# A nanobody against a Streptomycetaceae DciA family protein

The target, a DciA family protein from Streptomycetaceae: MSLRTPEWFAPLDRWWLPAVGQDLARNVTPLGLDGQDRLHLTCSTRVWQIQTRLLEQPLTTRVNRCTPQTVAGIVAHVAGQR

The starting nanobody, numbered sequentially along its chain: QVQLVQSGGGLVQAGGSLRLSCAASVRISEFSNNGWYRQAPGKQRELVADILEDDGMFYADSGKGRFTISRDNAKNTVYLQMNRLKPEDTAVYYCHAYINGHGNLWAWGQGTQVTVSS

Computed backbone of the complex, before any changes:
Amino acid sequence: MSLRTPEWFAPLDRWWLPAVGQDLARNVTPLGLDGQDRLHLTCSTRVWQIQTRLLEQPLTTRVNRCTPQTVAGIVAHVAGQR
Amino acid sequence: QVQLVQSGGGLVQAGGSLRLSCAASVRISEFSNNGWYRQAPGKQRELVADILEDDGMFYADSGKGRFTISRDNAKNTVYLQMNRLKPEDTAVYYCHAYINGHGNLWAWGQGTQVTVSS
Repeated sequence: MSLRTPEWFAPLDRWWLPAVGQDLARNVTPLGLDGQDRLHLTCSTRVWQIQTRLLEQPLTTRVNRCTPQTVAGIVAHVAGQR
Repeated sequence: QVQLVQSGGGLVQAGGSLRLSCAASVRISEFSNNGWYRQAPGKQRELVADILEDDGMFYADSGKGRFTISRDNAKNTVYLQMNRLKPEDTAVYYCHAYINGHGNLWAWGQGTQVTVSS
């Protein structure tokens, strides 16, 4: 899997935080875009991964209000074993 | 503001190893995650590895099995150990950090060149 970051991606405080709010942003961080322009996210816990997957469409919509490029969807990961 | 200062890198032969370091101006235990990205000429910046506050780790496929992200809270430093380097790993490597609760800041290191010769 190869994840890339366009120029607009790096300032997360300008698009990610407004799109998802502090509570989610504290636990879910974007990593980059895949070849299908889906936004890959890393979640601090499995509970946050499940919540993020349940909210896929509203999160995608909120992100797209805040980004200059249309994100096609999200892919939520939990980081490796503790 | 959070500052990340990188060290390590340089020229190495294929098959060799390098360890990149990223020292932070705040305690790294305050970061929600730290990561390494890289950018080869003419390409977009891409994720290499990411480490969460609880030491959960994510690796891009390009370096999986060869690269290890880690951190040392006592030295306030995040590392990328790169083994079995290939010419395709040639790029500028950037560390990054995300701090929620300090104004939700991303910080990027200055970049370090890694050049792998055949």

All structures and binding effects here come from computation, and none has been measured.

## The CDR loops and the target's helices

Would you expect N33L+F58V+N104Y+W106I to destabilise the binder–target complex?

No, predicted stability stays about the same, so the starting design remains the template for further mutations. The binder sits differently: its Leu33 gives up a hydrogen bond to target Thr29, Ile106 leaves target Leu12, and Val58 retains only target Met1 and Leu3. Binder Tyr104 finds target Arg26 and Asn27, perhaps offsetting those losses.

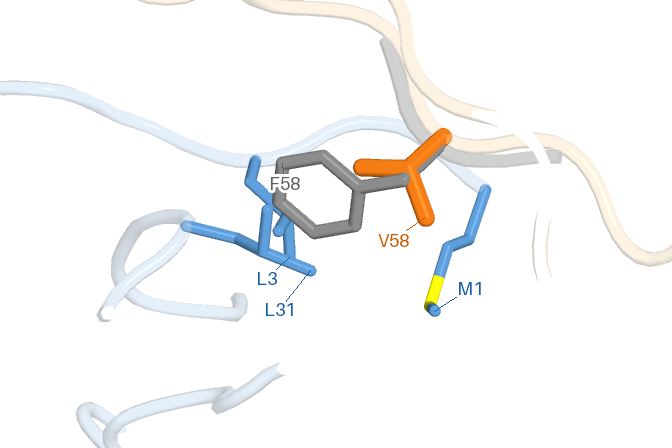
F58V near target Met1, Leu3 and Leu31, with the old binder laid onto the new pose (old side chain gray, new orange, target residues blue). The close-ups each come from a single predicted structure, whose polar contacts are dashed; the description keeps to bonds found in a majority of the models.

How does the G56R+N104P+W106F candidate bind compared with the template?

It is predicted to bind more tightly and becomes the template. In CDR2, Arg56 hydrogen-bonds to the backbone of target Ser44, which glycine has no side chain to reach. In CDR3, Phe106 lies along target Ala10 to Asp13, where tryptophan met only Leu12, while Pro104 loses target Leu17. The smaller ring may seat better, though no mutation can be credited alone.

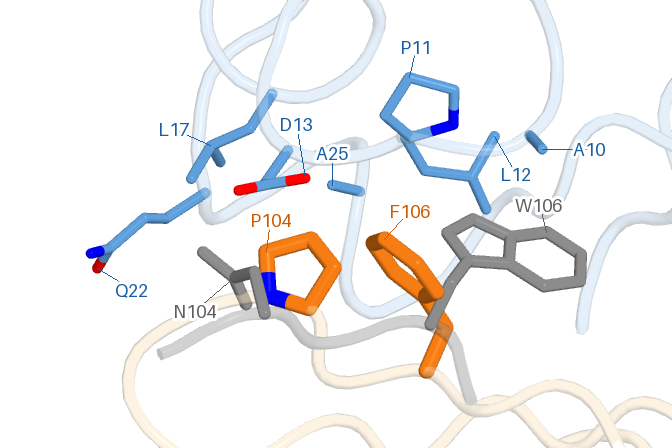
W106F and N104P beside target Ala10 to Asp13, Leu17, Gln22 and Ala25.

Briefly: S32R+D50E+Y98W+G101Y and binding?

Predicted binding is severely impaired, and no reliable pose emerges. In the template, binder Tyr98 rests against target Leu12, Thr29 and Pro30 and hydrogen-bonds to the Ala25 backbone, while binder Gly101 bonds through its backbone to target Arg26. Larger residues might crowd these sites, and binder Arg32 might repel target Arg26.

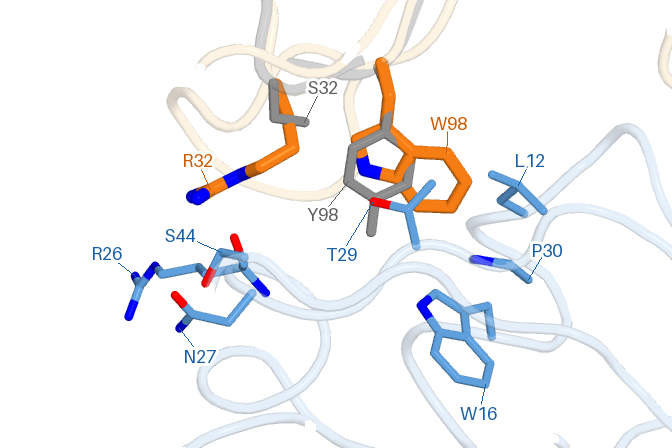
Y98W and S32R laid onto the template's pose, near target Leu12, Arg26, Thr29 and Pro30.

Would you expect L52E+Y98F+P104F to destabilise the complex?

Yes, it is likely destabilised greatly, and the binder cannot be placed with confidence. Binder Glu52 puts a charge where leucine covered target Ala79, and Phe98 lacks the hydroxyl that could bond to the target's backbone. Either might be costly, but the cause stays uncertain.

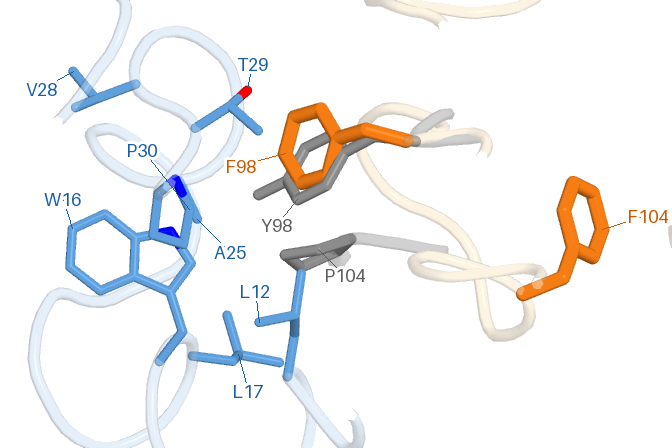
Y98F and P104F laid onto the template's pose, near target Leu12, Leu17, Ala25 and Thr29.

How does the E30L+S32F+D50Y+L105H candidate bind relative to the template?

It is predicted to bind far more tightly and is carried forward as the template. Binder Tyr50 in CDR2 covers target Thr29 and Leu31, plausibly a better partner for that greasy leucine than charged aspartate. Phe32 in CDR1 leans on target Arg26, as aromatic rings often do with arginine, and binder Asn33 bonds to that residue's backbone. Binder Leu30 and His105 only graze the target, but the individual contributions are not separated.

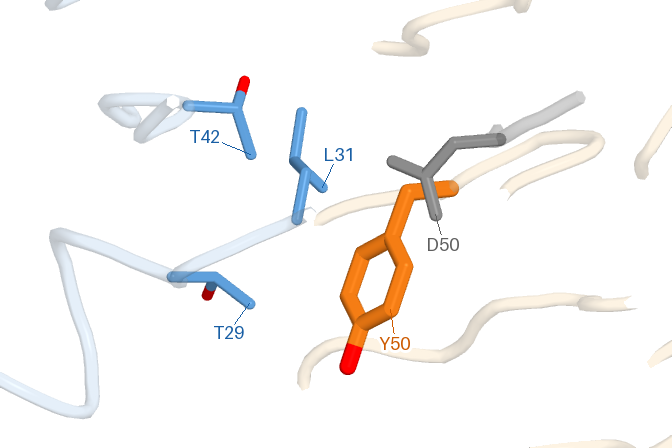
D50Y beside target Thr29, Leu31 and Thr42.

## The surface around target Arg26

Briefly: F32D+E53P+F58Y+P104L and binding?

The modelled binding is heavily impaired. Binder Pro53 cannot keep glutamate's salt bridge with target Arg26, and Asp32 hardly reaches that arginine despite its opposite charge. Binder Tyr58 loses phenylalanine's contacts with target Leu31 and His77. The new contacts of binder Leu104 with target Ala25 and Arg26 apparently fail to compensate.

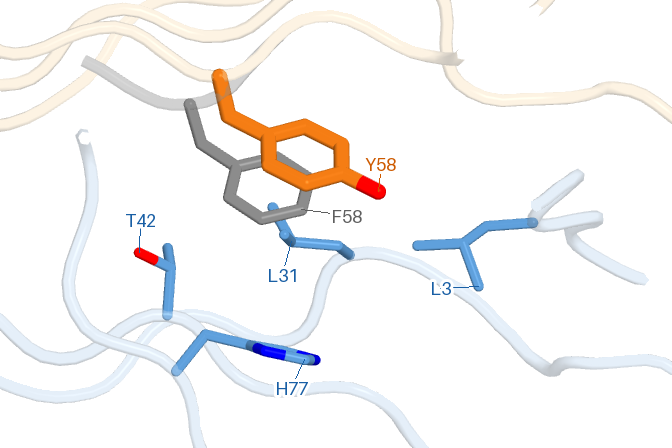
F58Y with target Leu3, Leu31, Thr42 and His77.

Would you expect E53P+F58Y+Y98F to destabilise the complex?

Yes, a large loss of stability is predicted. The salt bridge to target Arg26 disappears again, and binder Tyr58 trades target Leu31 and His77 for Met1. In this template, binder Tyr98 hydrogen-bonds to the backbone of target Gln22 and touches Leu17; Phe98 does neither. Keeping binder Phe32 is evidently not enough.

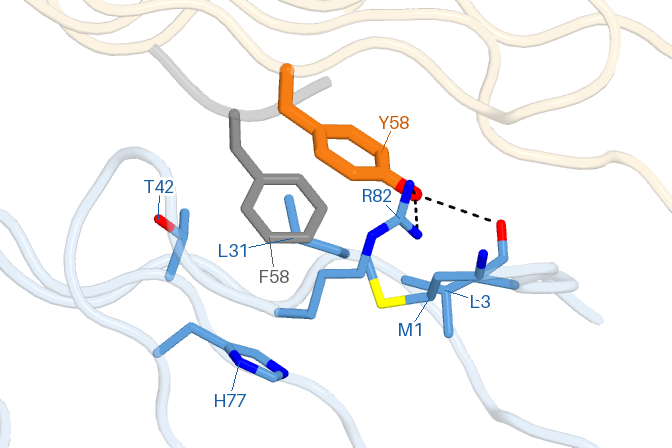
F58Y with target Met1, Leu3, Leu31 and His77.

How does the Y98L candidate bind compared with the template?

It is expected to bind more weakly. Binder Tyr98 spans target Leu17, Ala25 and Arg26 and bonds to the Gln22 backbone, whereas leucine retains only Arg26. Binder Phe32 and Asn33 also let go of that arginine. This single mutation suggests that tyrosine's reach and hydroxyl anchor CDR3 and help position CDR1.

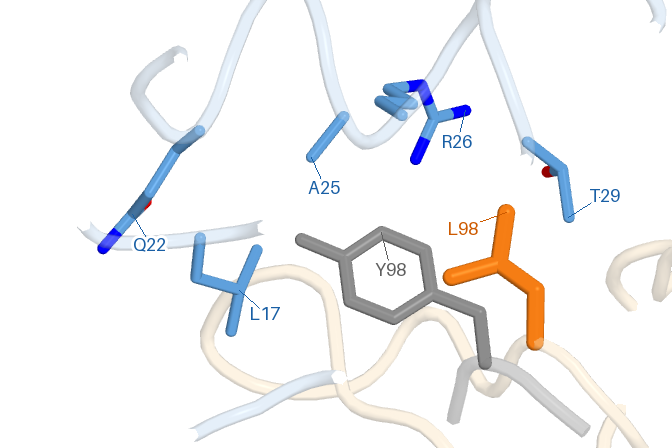
Y98L among target Leu17, Gln22, Ala25, Arg26 and Thr29.

Briefly: N33S+F58N+F106Y and binding?

No real effect is predicted, and the template stays. Binder Tyr106 keeps target Leu12, Asp13 and Leu17, though not Trp16 or the backbone bond to Asp13. Binder Ser33 and Asn58 only brush the target, while Phe32 moves from target Arg26 to Thr29 and Ser44. The retained ring at 106 and these new contacts may cushion the losses.

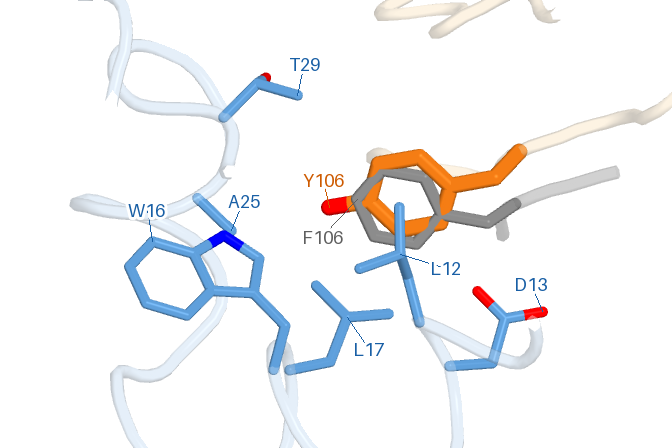
F106Y beside target Leu12, Asp13, Trp16 and Leu17.

Would you expect Y50R+Y98H+F106L to destabilise the complex?

Yes, it is likely destabilised severely, with no dependable pose. Binder Arg50 brings a charge to the site over target Leu31, and His98 is shorter than tyrosine. Binder Leu106 replaces the ring that lay against target Leu12, Asp13, Trp16 and Leu17. Disturbing all these aromatic contacts together may be too much.

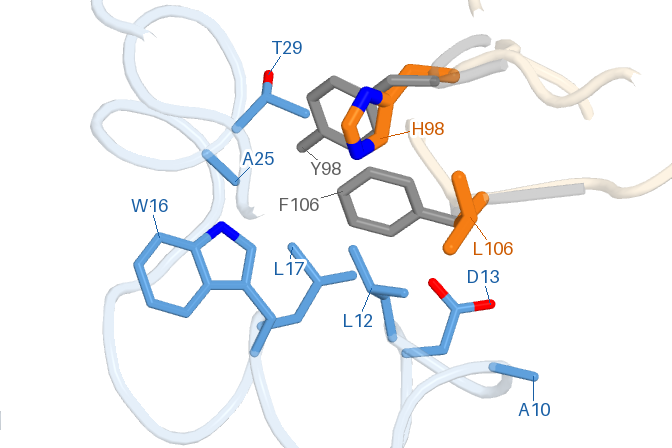
F106L and Y98H laid onto the template's pose, near target Leu12, Trp16, Leu17 and Ala25.

How does the E53D+R56Y+Y98V+P104S candidate bind relative to the template?

Its predicted binding is far weaker, and its placement is unreliable. Binder Asp53 keeps the charge but has less reach toward target Arg26, and Tyr56 replaces an arginine bonded to the target's Ala79 backbone. Binder Val98 and Ser104 replace residues that met target Gln22. Given the Y98L result, losing the tyrosine probably contributes.

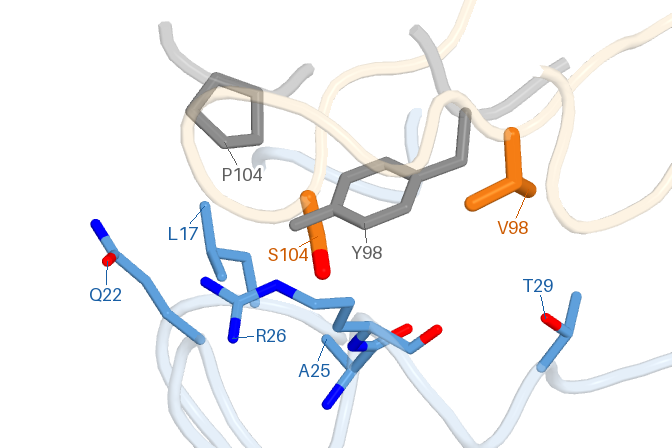
Y98V and P104S near target Leu17, Gln22, Ala25 and Arg26.

## The target's strands and adjoining loops

Briefly: L52Y+R56N+F58L and binding?

Binding is predicted to suffer greatly. Binder Tyr52 adds hydrogen bonds to target Thr29 and Thr42, and Asn56 bonds to target Ser44 and Gln81. However, binder Leu58 leaves target Leu31, and framework Tyr37 loses its hold on target Thr5 and Leu31. The extra CDR2 contacts may come at the price of pulling the framework away.

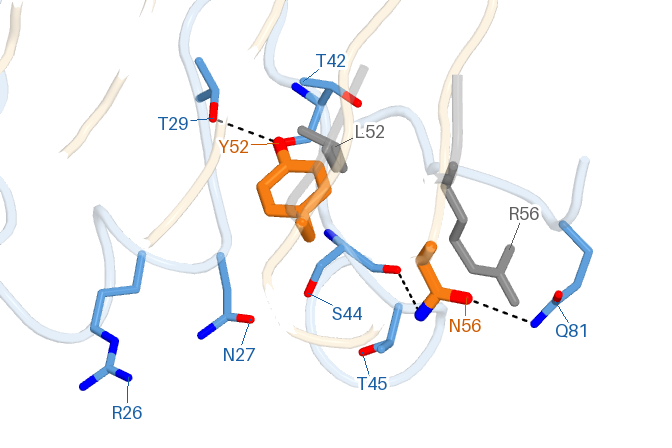
L52Y and R56N near target Asn27, Thr29, Thr42, Ser44 and Gln81.

Would you expect N33D+F58L+F106V to destabilise the complex?

Yes, the predicted destabilisation is large, and no convincing pose is found. Binder Asp33 lacks the amide donor that asparagine can offer the backbone of target Arg26. Binder Leu58 and Val106 remove rings from beside target Leu31 and Leu12, respectively. Which change matters most is unresolved.

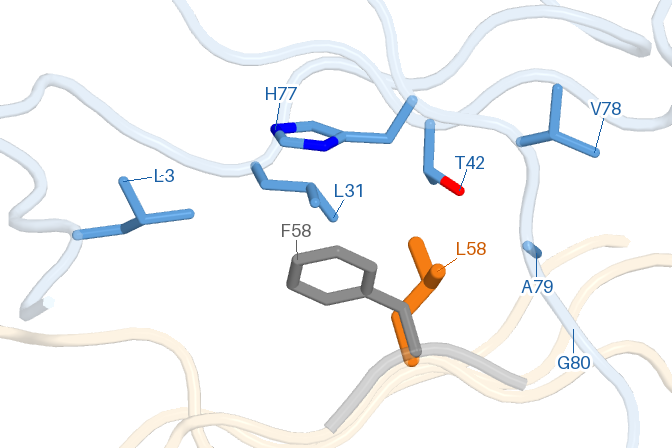
F58L laid onto the template's pose, near target Leu3, Leu31, His77 and Ala79.

How does the L30F+E53N+Y59F+F106E candidate bind compared with the template?

It is modelled as binding much more weakly. Neutral binder Asn53 forfeits the salt bridge to target Arg26, Phe59 leaves target Arg82, and Phe30 finds no lasting partner. Binder Glu106 keeps target Leu12 but loses Asp13, Trp16 and Leu17. A carboxylate probably suits this largely hydrophobic patch poorly, especially with target Asp13 nearby.

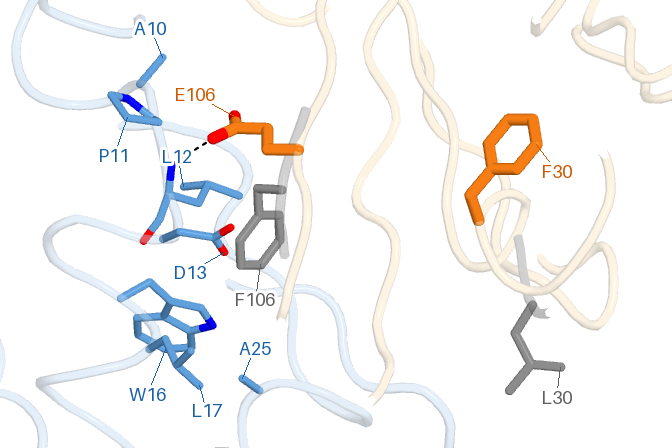
F106E and L30F, with target Pro11, Leu12, Asp13, Trp16 and Leu17.

Briefly: F58Y+Y98F+N100S and binding?

Computed binding falls sharply. Binder Tyr58 again leaves target Leu31 and His77, and Phe98 loses target Leu17 and the Gln22 hydrogen bond. Binder position 100 makes no persistent contact before or after. Binder Glu53 loses its salt bridge without being mutated, suggesting that the disturbance spreads between loops.

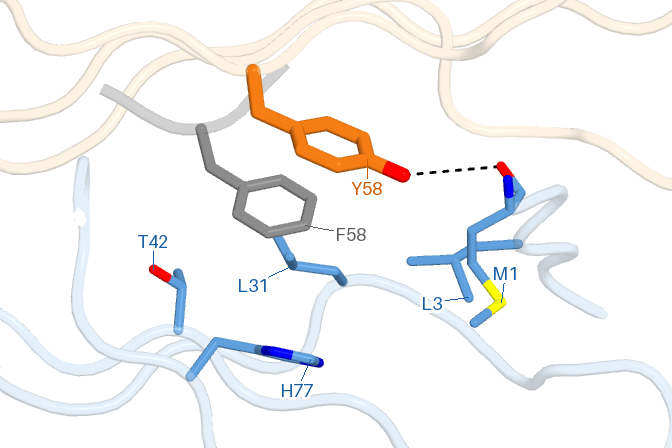
F58Y near target Met1, Leu3, Leu31 and His77.

Would you expect N33S+M57T+P104F+H105D to destabilise the complex?

Yes, it is likely much less stable. Binder Phe104 spreads over target Leu17, Gln22, Ala25 and Arg26, and Thr57 preserves the backbone bond to target Gly80. But binder Ser33 loses the bond to target Arg26, the Glu53 salt bridge to that arginine breaks, and Asp105 drifts from target Asp13. The bulky ring may displace its neighbours, though this is not tested alone.

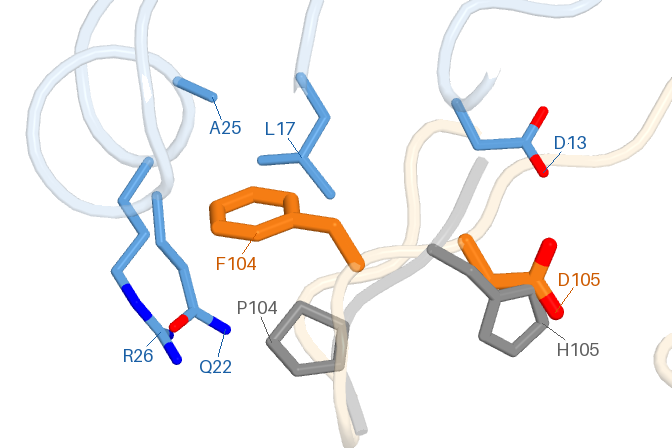
P104F and H105D near target Asp13, Leu17, Gln22, Ala25 and Arg26.

## The patch around target Leu31

How does the F58V candidate bind relative to the template?

It is predicted to bind more tightly and becomes the template. Binder Val58 keeps target Leu31 and exchanges His77 for Met1 and Ala79. Framework Asp61 regains a backbone bond to target Met1, although Glu46 loses its bond to target Ser2. A compact, branched side chain may let the target's N-terminus settle closer. The same mutation gave no net predicted gain in the first candidate, where other changes and a different pose accompanied it.

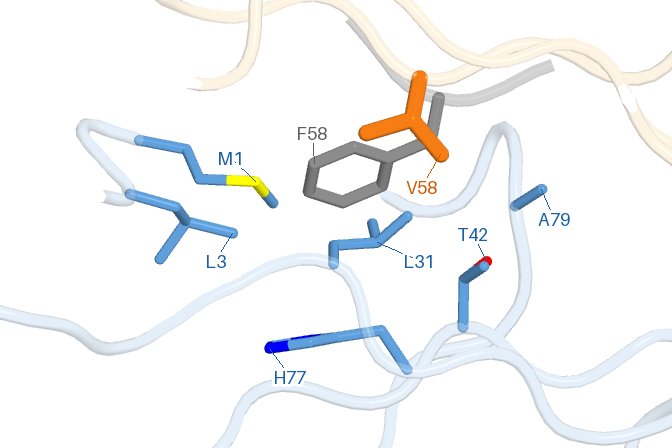
F58V among target Met1, Leu3, Leu31, His77 and Ala79.

Briefly: Y50N+R56H+H96L+Y98T and binding?

Predicted binding is impaired. Binder Asn50 keeps target Leu31 but loses Thr29, His56 drops the bond to target Ser44, and Thr98 only skims target Thr29. Binder Leu96 still meets target Leu12, as histidine did. The shorter side chains at 50, 56 and 98 seem to loosen the interface, and the salt bridge to target Arg26 goes too.

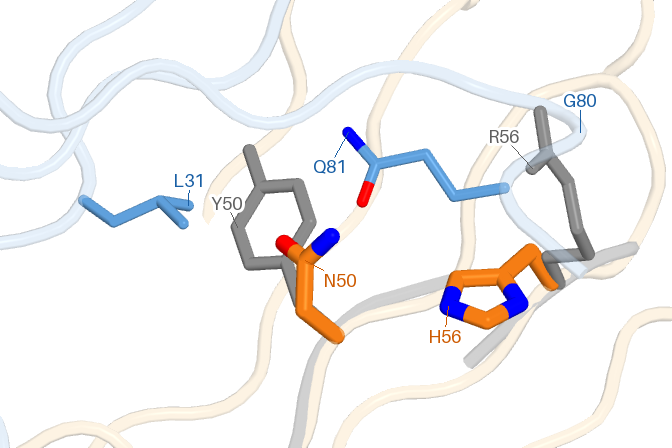
R56H and Y50N near target Leu31, Gly80 and Gln81, with the old binder laid onto the new pose.

Would you expect Y50H+L52H+Y98N+F106L to destabilise the complex?

Yes, a steep drop in stability is predicted. Binder His50 swaps target Thr29 for Thr42, and His52 loses target Ser44. Binder Asn98 makes only glancing contact, and Leu106 holds just target Leu12. With binder Tyr37 and Val58 also leaving target Leu31, hydrophobic burial probably shrinks at both ends of the interface.

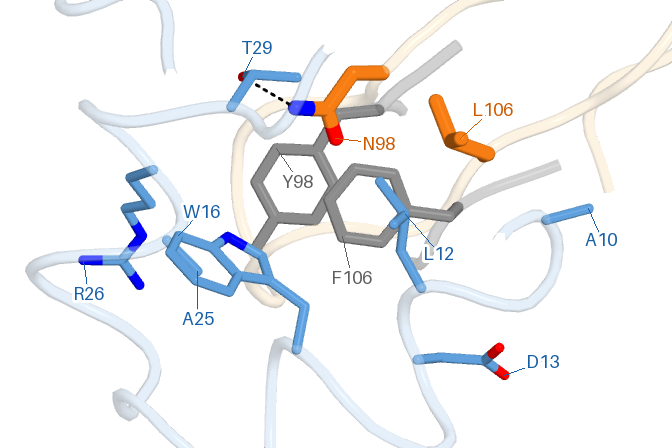
F106L and Y98N near target Leu12, Asp13, Trp16, Ala25 and Arg26.

## The whole interface

The best design carries E30L+S32F+D50Y+G56R+F58V+N104P+L105H+W106F. It has a confidently modelled interface and is predicted to bind far better than the starting nanobody.

Its sequence: QVQLVQSGGGLVQAGGSLRLSCAASVRISLFFNNGWYRQAPGKQRELVAYILEDDRMVYADSGKGRFTISRDNAKNTVYLQMNRLKPEDTAVYYCHAYINGHGPHFAWGQGTQVTVSS

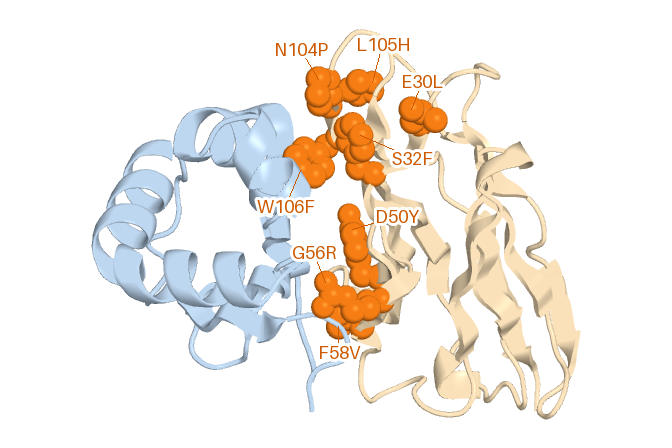
The final complex, with the target pale blue, the binder pale orange and the side chains that differ from the start as orange spheres.

What does this target want from a binder?

Against its helices, the predictions favor aromatic residues in CDR3. Binder Tyr98 reaches target Leu17, Ala25 and Arg26 and bonds to the Gln22 backbone; every candidate replacing it fares worse. Binder Phe106 covers target Leu12 through parts of the helix to Leu17, and tyrosine appears tolerable there. Around target Arg26, the favored arrangement is a ring at binder position 32, a hydrogen-bonding asparagine at 33 and a glutamate at 53.

Over target Leu31, the predictions favor binder Tyr50 and a small hydrophobic Val58, with Leu52 and Arg56 reaching target Ser44 and Ala79. They also favor preserving the framework contacts, through which binder Tyr37, Gln44, Arg45, Leu47 and Asp61 hold the target's N-terminus.

The predictions argue against losing the salt bridge from binder position 53, putting tyrosine or leucine at 58, trading Phe106 for an aliphatic or acidic residue, and adding bulk at 52 or 104 that displaces existing contacts. Only Y98L and F58V are tested singly, so the other preferences are inferences from combined mutations.